Client: How can an antibody grip a surface where greasy and aromatic side chains sit among acidic ones that are costly to bury? My target is a DUF4265 domain-containing protein from Neisseria.

Target sequence: MKSKLTVVYYDLESNIAEEILSGNIMPDGNFLIQEIPLFAPNLALNDIVAIEREDKMLFFDHLIKASGNTTINIVVLDHFPKDLLAAIEEHSGKIRKNGENYLSVNFPPKKYNSDLKGILNRYEEANILSYREACLGFS

Starting antibody Fv: VH: QVQLVQSGAEVKKPGSSVKVSCKASGYTFNKSAINWVRQAPGQGLEWMGWILLRRRRAYYNPKFKGRVTITADKSTSTAYMELSSLRSEDTAVYYCARRENNLEYRYWGQGTTVTVSS VL: DIVMTQSPDSLAVSLGERATINCRSSQSVLSFGNTRLLEWYQQKPGQPPKLLIYKASSRASGVPDRFSGSGSGTDFTLTISSLQAEDVAVYYCFHMDIFNDTFGGGTKVEIK

Structure prediction before any mutation:
């Protein structure tokens, strides 16, 4: 059954915030996340999570089974580098954008590696972008 | 004048329960979160859980193994923390602390001493 | 589970001298660049804790500028540039995670 999951998290200003993620309620009552998380940390595409129902809403409770996917969040400070885009594509990364200067990237298991991290670190040190490893999957 | 005023000290026997209240005054109660933190004598601070007042949804430190219940009553602007199956190691000062988007509204209650002894 | 480890457990510093308190997390604290979900609290005897630093390096309202926070990843530092008598307290770091908010063990600061 297609549904929406509410995830509570701390935002960049240390405030309590909510993100809504699309997915499916499974026959066992757990929730399959079918959208790349933009802001909520420690979650990835295709994670299976336990939920709690409140006021006709579904709330994230805890992880049941990790998909092994990695979620990387990126804030663009100057421009989005062409070689980073190429590297993301080469490592089977899938991008979800939020506005012009924010994106979240999903990497399948074993695809997020030291080469990508090296590229991200160089651009972060040059103040071209800022990034975080929101959810590290299987290496 | 924003205050978090907690209920008075309690002396309890092992195996019983305690319910500590935390009354907010001066500001809108339902726009923030209330954290519960305890401190055993001579020990550090230990986070117990918190409640998001807008949704009345609580989040708990799993180390309390379902012994803690955090609730709120909007009509009285009061949050509650109930700890069941008390043990001597639950002897502590229990604090409530308000968390709000505007950091100027981050306040702590005065603390409630709970003594568990036979 | 994230464990926050503070060092030293206690620290004696002469008036006007620099005090340095360290906090290490067992896992990287989530951040973008200089924004960190890490706070520092001061607790004087018989009082509730008081927020000093939020986002690892931003002073809370009314906190003297002799208090500063720094660090990233797993290693964070609270610095008191010139210790005053009223700074005698226990200091705690605090990692913010909705399901695993975690205090460090505390650092007691005393006058030498």
């Amino acid at each position: 059954m297609k549904s929406k999951l509410t995830v509570v998290y701390y935002d960049l200003e240390s405030n309590i915030a909510e993100e809504i993620l699309s997915g499916n309620i499974m026959p066992d009552g757990n929730f399959l996340i079918q959208e790349i998380p933009l802001f909520a940390p420690n979650l990835a595409l295709n994670d299976i999570v336990a939920i709690e129902r409140e006021d006709k809403m579904l709330f994230f409770d805890h992880l049941i089974k990790a998909s092994g996917n990695t979620t990387i969040n990126i804030v663009v400070l100057d421009h989005f580098p062409k070689d980073l885009l190429a590297a993301i594509e080469e490592h089977s990364g899938k991008i979800r954008k939020n506005g012009e200067n924010y994106l979240s990237v999903n990497f399948p298991p074993k695809k997020y590696n030291s080469d990508l991290k090296g590229i991200l670190n160089r651009y972060e040190e040059a103040n071209i972008l800022s990034y975080r490893e929101a959810c590290l999957g299987f290496s | 004048q924003v205050q978090l005023v907690q209920s008075g000290a309690e002396v309890k026997k092992p195996g019983s329960s305690v319910k500590v209240s935390c009354k907010a005054s001066g500001y809108t109660f339902n726009k923030s979160a209330i954290n519960w933190v305890r401190q055993a004598p001579g020990q550090g601070l230990e986070w117990m859980g918190w409640i998001l007042l807008r949704r009345r949804r609580a989040y708990y430190n799993p180390k309390f193994k379902g012994r803690v219940t955090i609730t709120a009553d909007k009509s009285t602007s009061t949050a509650y923390m109930e700890l069941s199956s008390l043990r001597s190691e639950d002897t502590a000062v229990y604090y409530c602390a308000r968390r709000e988007n505007n950091l100027e509204y981050r306040y702590w209650g005065q603390g409630t001493t709970v003594t568990v002894s036979s | 589970d994230i464990v926050m480890t503070q060092s030293p457990d206690s620290l004696a510093v002469s008036l006007g001298e620099r005090a340095t308190i360290n906090c290490r997390s067992s896992q990287s604290v989530l951040s973008f660049g200089n924004t960190r979900l890490l706070e520092w609290y001061q607790q004087k005897p018989g009082q509730p804790p008081k927020l000093l630093i939020y986002k690892a390096s931003s002073r809370a309202s009314g906190v003297p500028d002799r208090f500063s926070g720094s660090g990233s990843g797993t290693d964070f530092t609270l610095t008191i540039s010139s210790l005053q008598a009223e700074d005698v307290a226990v200091y705690y770091c605090f990692h913010m995670d909705i399901f695993n908010d975690t205090f460090g063990g505390g650092t007691k600061v005393e006058i030498k």

Consultant: We can compare each mutant with the incumbent, the best design so far. The structures, and every verdict on whether binding rises, falls or holds, are computed rather than measured. H: and L: mark the antibody's heavy and light chains, and target residues have no prefix. Numbering runs sequentially along each chain.

Client: Assess whether H:A33S, H:Y59W and L:L37F together damage binding.

Consultant: They do; predicted binding suffers. In the incumbent, H:Ala33 grazes Ile16, H:Tyr59 rests on Val8, and L:Leu37 lies against Tyr10 and Ser14. Every replacement is larger, so crowding is plausible, but the mutant cannot be placed reliably enough to tell. The starting design stays.

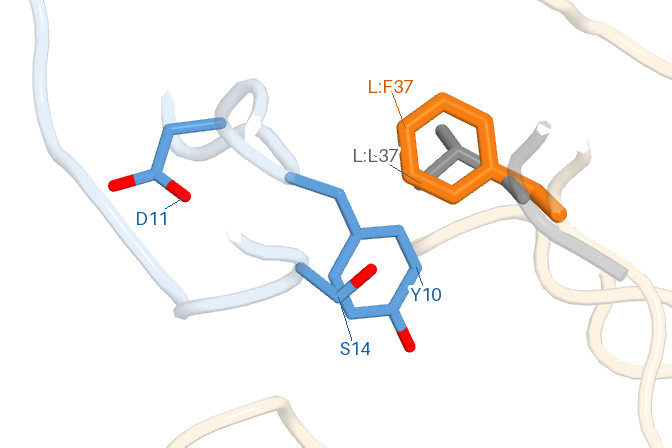
L:L37F near Tyr10, Asp11 and Ser14, with the old side chain gray, the new one orange and target residues blue. Only one of the repeated predictions is pictured each time, with dashes for its possible hydrogen bonds; only those that persist from model to model count as bonds in the text.

Client: I need a binder at least as good as the incumbent. Does H:R55H with L:F32H clear that bar?

Consultant: Yes, it is predicted to surpass it, and becomes the incumbent. In CDR-H2, H:His55 replaces arginine's salt bridge to Glu18 with a hydrogen bond, still touching Met57 and Phe59. In CDR-L1, L:His32 gives up most of phenylalanine's patch around Leu12, Val75 and Tyr102, keeping Tyr131 and hydrogen bonding to Glu124 and Glu133. H:Arg56 also gains a salt bridge to Asp55. Either change could be responsible.

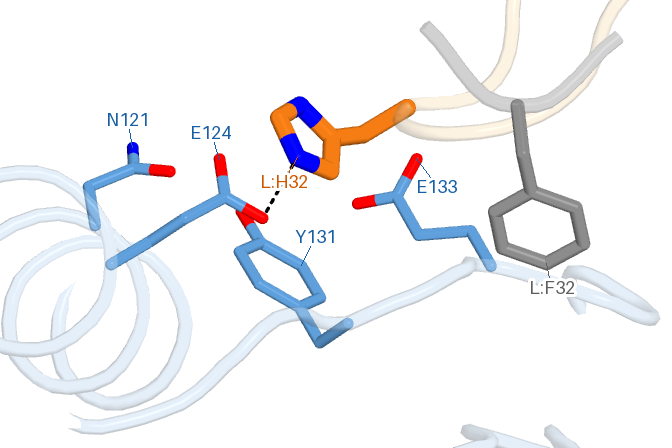
L:F32H near Glu124, Tyr131 and Glu133, with the old binder laid onto the new pose.

Client: Tell me if L:I98S with L:F99Y compromises binding.

Consultant: Yes, modelled binding is compromised, so neither is kept. In CDR-L3, L:Ile98 covers Val8, Tyr9 and Tyr10, which serine hardly reaches. L:Tyr99 keeps Phe60, loses Asp61 and adds a hydrogen bond to Val8's backbone. That bond may not repay the lost nonpolar cover.

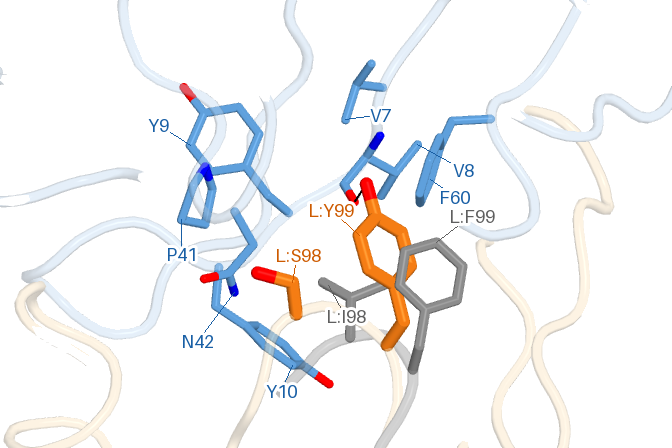
L:I98S and L:F99Y near Val8, Tyr9, Tyr10 and Phe60, with the old binder laid onto the new pose.

Client: Could you say whether the binder attaches better after H:R57K and L:S31L?

Consultant: Yes, it is predicted to attach better, and both carry forward. H:Lys57 keeps arginine's salt bridge to Glu52 and its Phe59 contact, drops the bridge to Asp61 and meets Glu54. L:Leu31 loses serine's hydrogen bond to the Glu133 backbone and finds no steady partner. The pose shifts, bringing H:Asn101 and L:Lys55 onto Ser14, so the gain may come from the overall seating.

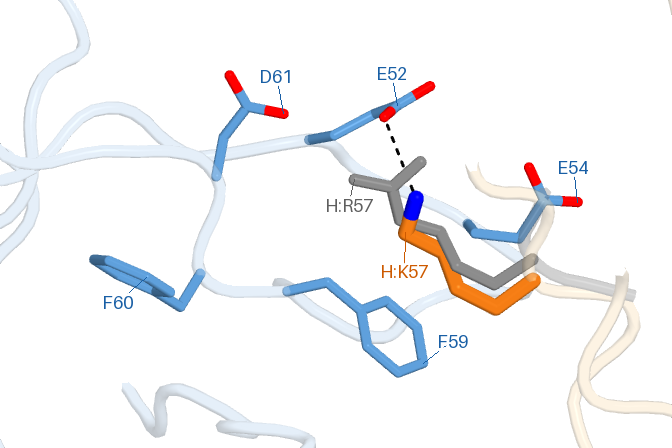
H:R57K beside Glu52, Glu54, Phe59 and Asp61.

Client: Estimate whether L:I98V with L:D101S improves, impairs or maintains binding.

Consultant: An improvement is expected, making this the incumbent. L:Val98 covers the same Val8 to Tyr10 stretch as isoleucine, and neither L:Asp101 nor its serine replacement holds the target steadily. Elsewhere, H:Trp50 gains Val8, and H:Arg99 moves its hydrogen bond from Tyr10 to Ser14's backbone. Shedding a negative charge near an acidic target may help, though that change is not isolated.

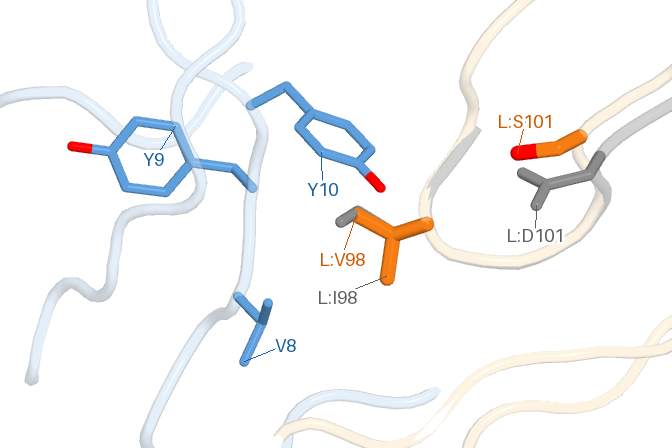
L:I98V and L:D101S with Val8, Tyr9 and Tyr10.

Client: Does combining H:N102Q, L:N34L and L:V98W reduce affinity?

Consultant: Yes, predicted affinity falls sharply, and the incumbent stays. H:Asn102 in CDR-H3 hydrogen bonds to Asn15, L:Asn34 has no stable contact, and L:Val98 sits against the Val8 strand. The mutant has no trustworthy pose. Tryptophan may be too bulky for valine's place, or the longer glutamine may misalign the Asn15 bonds.

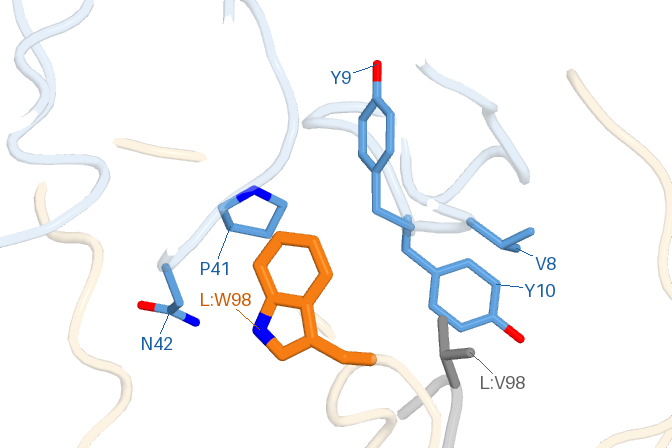
L:V98W near Val8, Tyr9, Tyr10 and Pro41, with the mutant laid onto the earlier design's pose.

Client: Assess whether H:R56K with L:G33D damages binding.

Consultant: It doesn't; computed binding is stable. H:Arg56 skims Glu54 and Asp55, and lysine skims only Glu54. L:Gly33 brushes Arg132, whereas aspartate brushes Leu12. Such marginal contacts probably contribute little, and neither change is adopted.

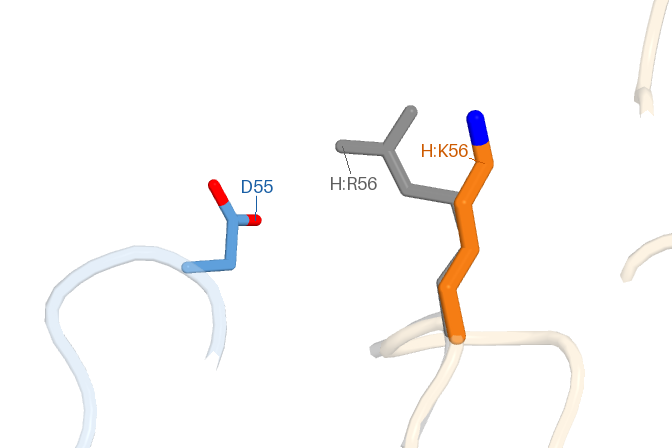
H:R56K beside Asp55.

Client: I need to match the incumbent at least. Does H:L52F with H:Y59K manage that?

Consultant: No, it is predicted to fall far short and is dropped. H:Leu52 and H:Tyr59 both lean on Val8. With no dependable pose for the mutant, I can only infer that charged lysine is a poor substitute for a ring against valine, or that phenylalanine fits badly.

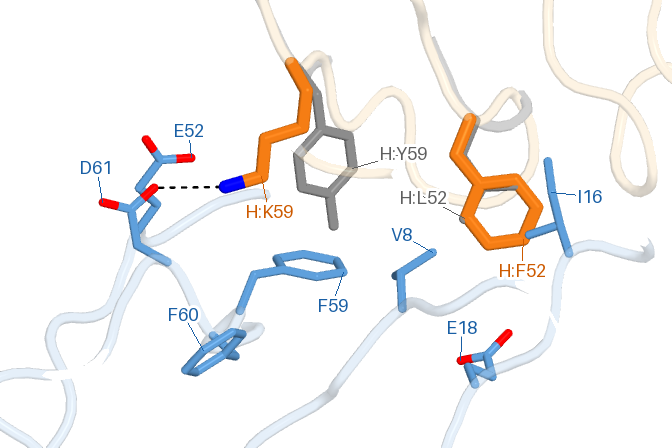
H:L52F and H:Y59K near Val8, Ile16, Glu18 and Phe59.

Client: Tell me if H:A33L, H:R99N and L:K55T compromise binding.

Consultant: Yes, predicted binding weakens, so the incumbent stands. H:Leu33 meets Ile16 more fully than alanine does. However, H:Asn99 loses arginine's hydrogen bond to Ser14's backbone, and L:Thr55 in CDR-L2 loses lysine's salt bridge to Glu13. Those polar losses plausibly outweigh the added packing.

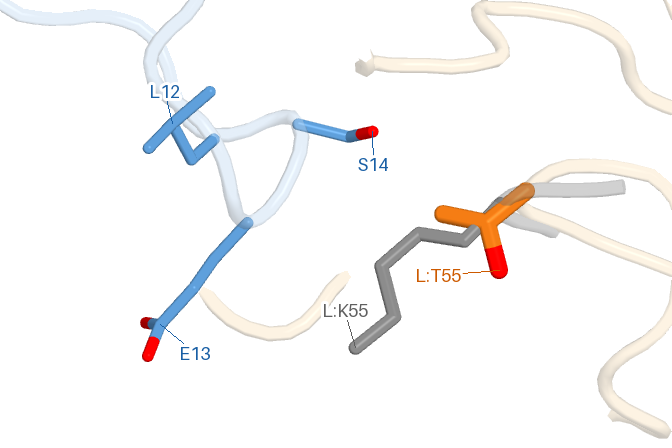
L:K55T beside Leu12, Glu13 and Ser14.

Client: After H:H55T and L:F99I, does the binder attach better than before?

Consultant: No, it attaches much less well in the prediction, and both are discarded. H:Thr55 retains Phe59 but loses histidine's Glu18 hydrogen bond and Met57 contact. L:Ile99 only grazes Asp61, where phenylalanine lies against Phe60 and Asp61. Each swaps a flat ring for a branched side chain that seems to lack the reach.

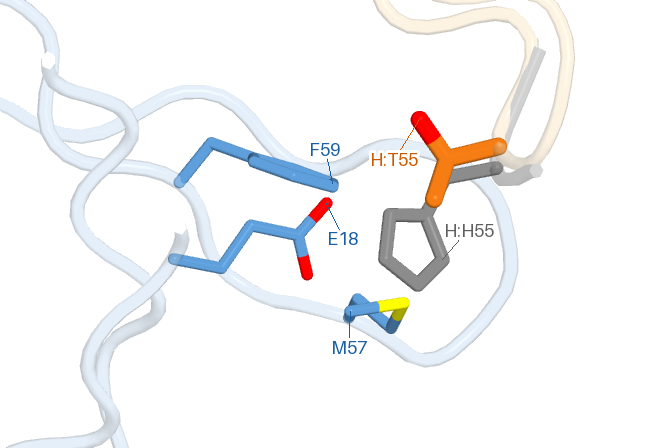
H:H55T beside Glu18, Met57 and Phe59.

Client: Estimate whether H:K31G with L:R36S improves, impairs or maintains binding.

Consultant: It is expected to maintain it. H:Lys31 in CDR-H1 has only a faint Ile16 contact for glycine to lose. L:Ser36 stays near Ser14 without arginine's backbone hydrogen bond, while L:His32 gains Leu12 and Arg132, perhaps compensating. The incumbent is unchanged.

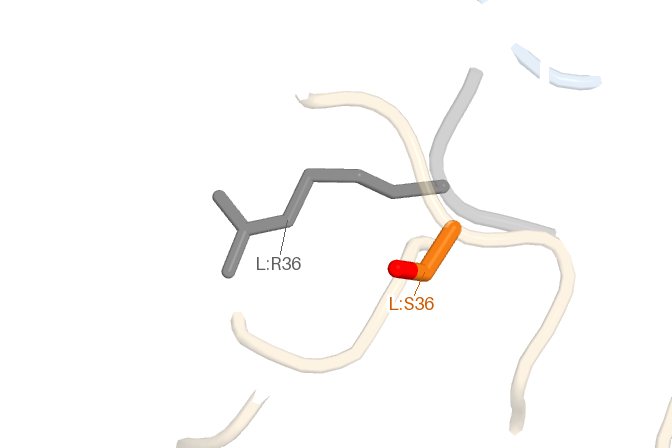
L:R36S, with no target residue close enough to be drawn.

Client: Does H:L52Y with L:T35A reduce affinity?

Consultant: No, computed affinity stays about level, and neither is carried forward. H:Tyr52 keeps leucine's Val8 contact, adds Ile16 and hydrogen bonds to Glu18. L:Ala35, like threonine, only skims Leu12. A ring evidently can fit at H:52, but its new bond may merely repay the cost of displacing water from Glu18.

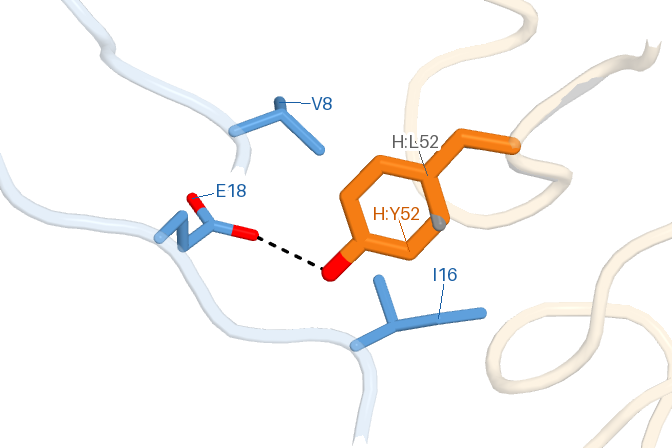
H:L52Y with Val8, Ile16 and Glu18.

Client: Assess whether H:L52R, H:N102V and L:K55G damage binding.

Consultant: They do; modelled binding suffers, and the mutant is set aside. H:Arg52 trades Val8 for Ile16 and a salt bridge to Glu18. H:Val102 keeps the backbone hydrogen bond to Asn15 but cannot make asparagine's side-chain bond. L:Gly55 forfeits the Glu13 salt bridge. Losing L:Lys55 again accompanies a decline, which suggests it matters without proving it.

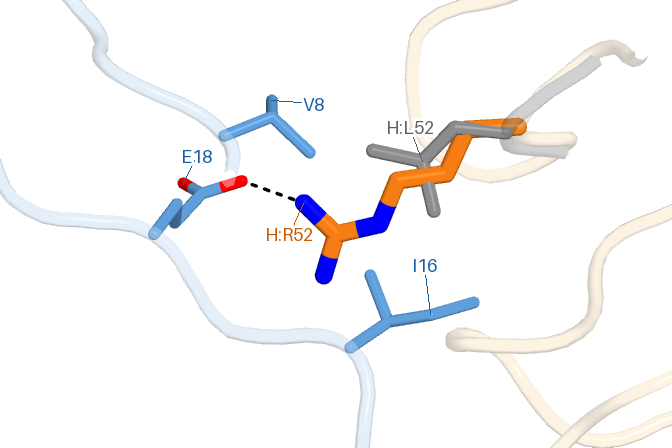
H:L52R with Val8, Ile16 and Glu18.

Client: I need something no worse than the incumbent. Does L:L37I with L:D97I qualify?

Consultant: No, its predicted binding is far weaker, so it is rejected. L:Leu37 sits firmly on Tyr10 and Ser14, which isoleucine scarcely meets. Position L:97 stays at the fringe of Tyr10, and H:Asn101 loses its hold on Asn15 and Ile16. Branching next to the backbone may disturb how the loops sit, even when a swap looks conservative.

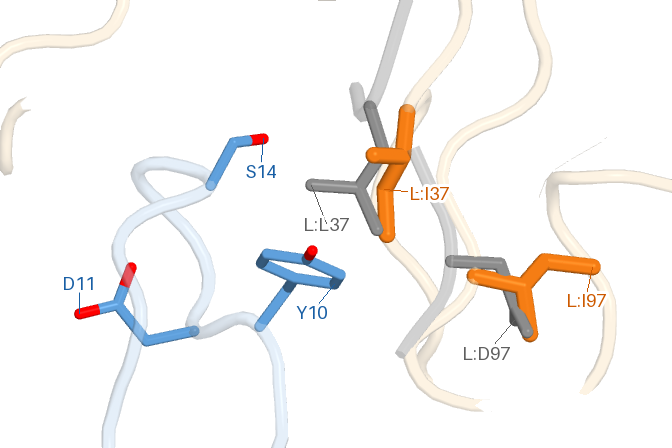
L:L37I and L:D97I near Tyr10, Asp11 and Ser14.

Client: Tell me if H:A33G, L:H32L and L:G33L compromise binding.

Consultant: They don't; they strengthen predicted binding and give a new incumbent. L:His32, by now bonded to Asn42 and touching Ala134, yields to a leucine nestled among Leu12, Asn73, Val75, Tyr102, Ser130, Tyr131 and Arg132, the patch the original phenylalanine occupies. Where glycine only brushes Arg132, L:Leu33 covers Leu12 and Val75 and makes a backbone hydrogen bond to Ser130. H:Gly33, like alanine, hardly meets Ile16. Burying that patch is the likeliest explanation, although the changes come together.

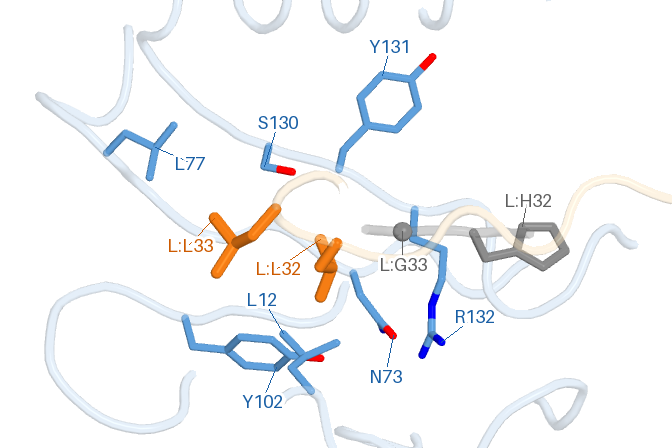
L:H32L and L:G33L near Leu12, Asn73, Tyr102 and Ser130, with the old binder laid onto the new pose.

Client: Could you say whether the binder attaches better after L:M96L and L:F99Y?

Consultant: No, it is modelled to attach about as before, so the incumbent stays. L:Leu96 reproduces methionine's contacts with Tyr10 and Ser14. L:Tyr99 again keeps Phe60 and exchanges Asp61 for a bond to Val8's backbone. This tolerance points toward L:I98S as the trouble in the earlier pairing.

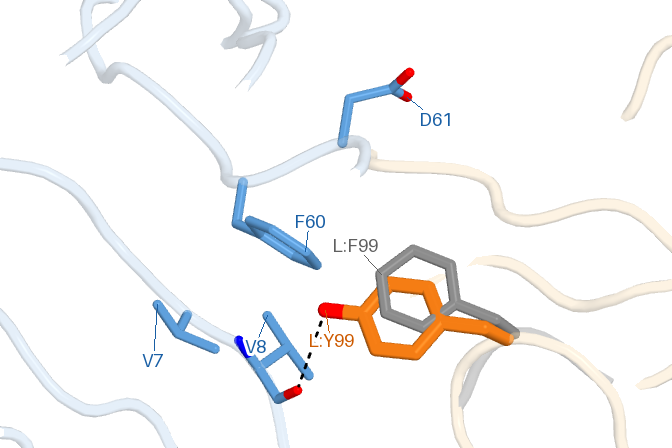
L:F99Y near Val8, Phe60 and Asp61.

Client: Estimate whether H:W50Y with H:H55R improves, impairs or maintains binding.

Consultant: It is expected to impair it severely, and neither is kept. H:Trp50 spans Val8 and Ile16, while the smaller tyrosine reaches only Ile16. H:Arg55 restores the Glu18 salt bridge and keeps Met57 and Phe59, but loses the hydrogen bond histidine now makes to Asp55. Either loss could matter, and the added positive charge does not rescue the pair.

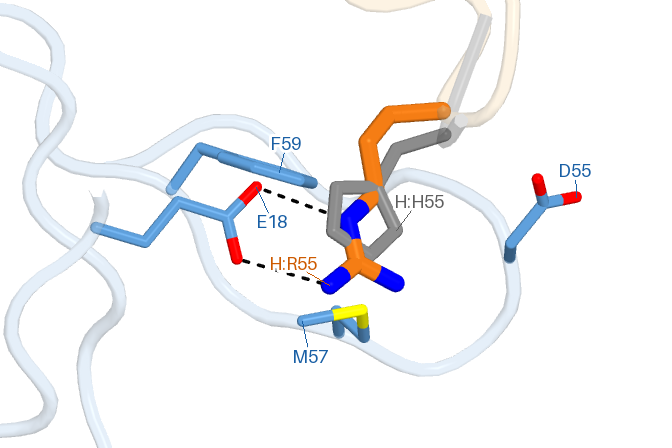
H:H55R beside Glu18, Asp55, Met57 and Phe59.

Client: Which design is best overall?

Consultant: The incumbent carrying H:A33G, H:R55H, H:R57K, L:S31L, L:F32L, L:G33L, L:I98V and L:D101S. Its predicted binding is far better than the starting design's, and its interface is modelled with confidence.

Its sequence: VH: QVQLVQSGAEVKKPGSSVKVSCKASGYTFNKSGINWVRQAPGQGLEWMGWILLRHRKAYYNPKFKGRVTITADKSTSTAYMELSSLRSEDTAVYYCARRENNLEYRYWGQGTTVTVSS VL: DIVMTQSPDSLAVSLGERATINCRSSQSVLLLLNTRLLEWYQQKPGQPPKLLIYKASSRASGVPDRFSGSGSGTDFTLTISSLQAEDVAVYYCFHMDVFNSTFGGGTKVEIK

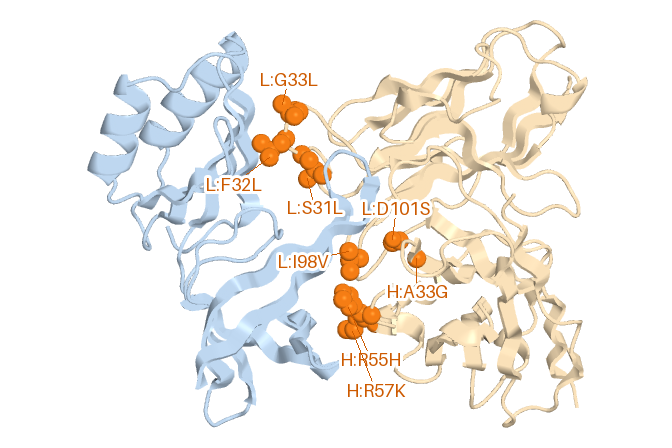
The whole final complex, with the target pale blue, the binder pale orange and side chains that differ from the start as orange spheres.

Client: What does this target want from a binder?

Consultant: The predictions favor well-fitted nonpolar cover with specific polar partners around it, though grouped changes make each preference an inference. Over Val8 and Ile16, they favor broad H:Trp50 and leucine or tyrosine at H:52, with H:Tyr59 also on Val8. Compact L:Val98 suits the Val8 to Tyr10 strand, and an aromatic ring at L:99 suits Phe60. Tyr10 and Ser14 take L:Leu37 and methionine or leucine at L:96. Leucines at L:31 to L:33 cover the patch around Leu12.

Among polar contacts, they favor H:His55 at Glu18 and Asp55, H:Lys57 at Glu52 and L:Lys55 at Glu13, with H:Arg99, H:Asn101 and H:Asn102 hydrogen bonding along Ser14 to Ile16.

They argue against serine or tryptophan at L:98, isoleucine or phenylalanine at L:37, shrinking the contacting rings and shortening L:Lys55. Avoid trading packing for an extra salt bridge: acidic as this site is, the mutants that do so are predicted to bind less well.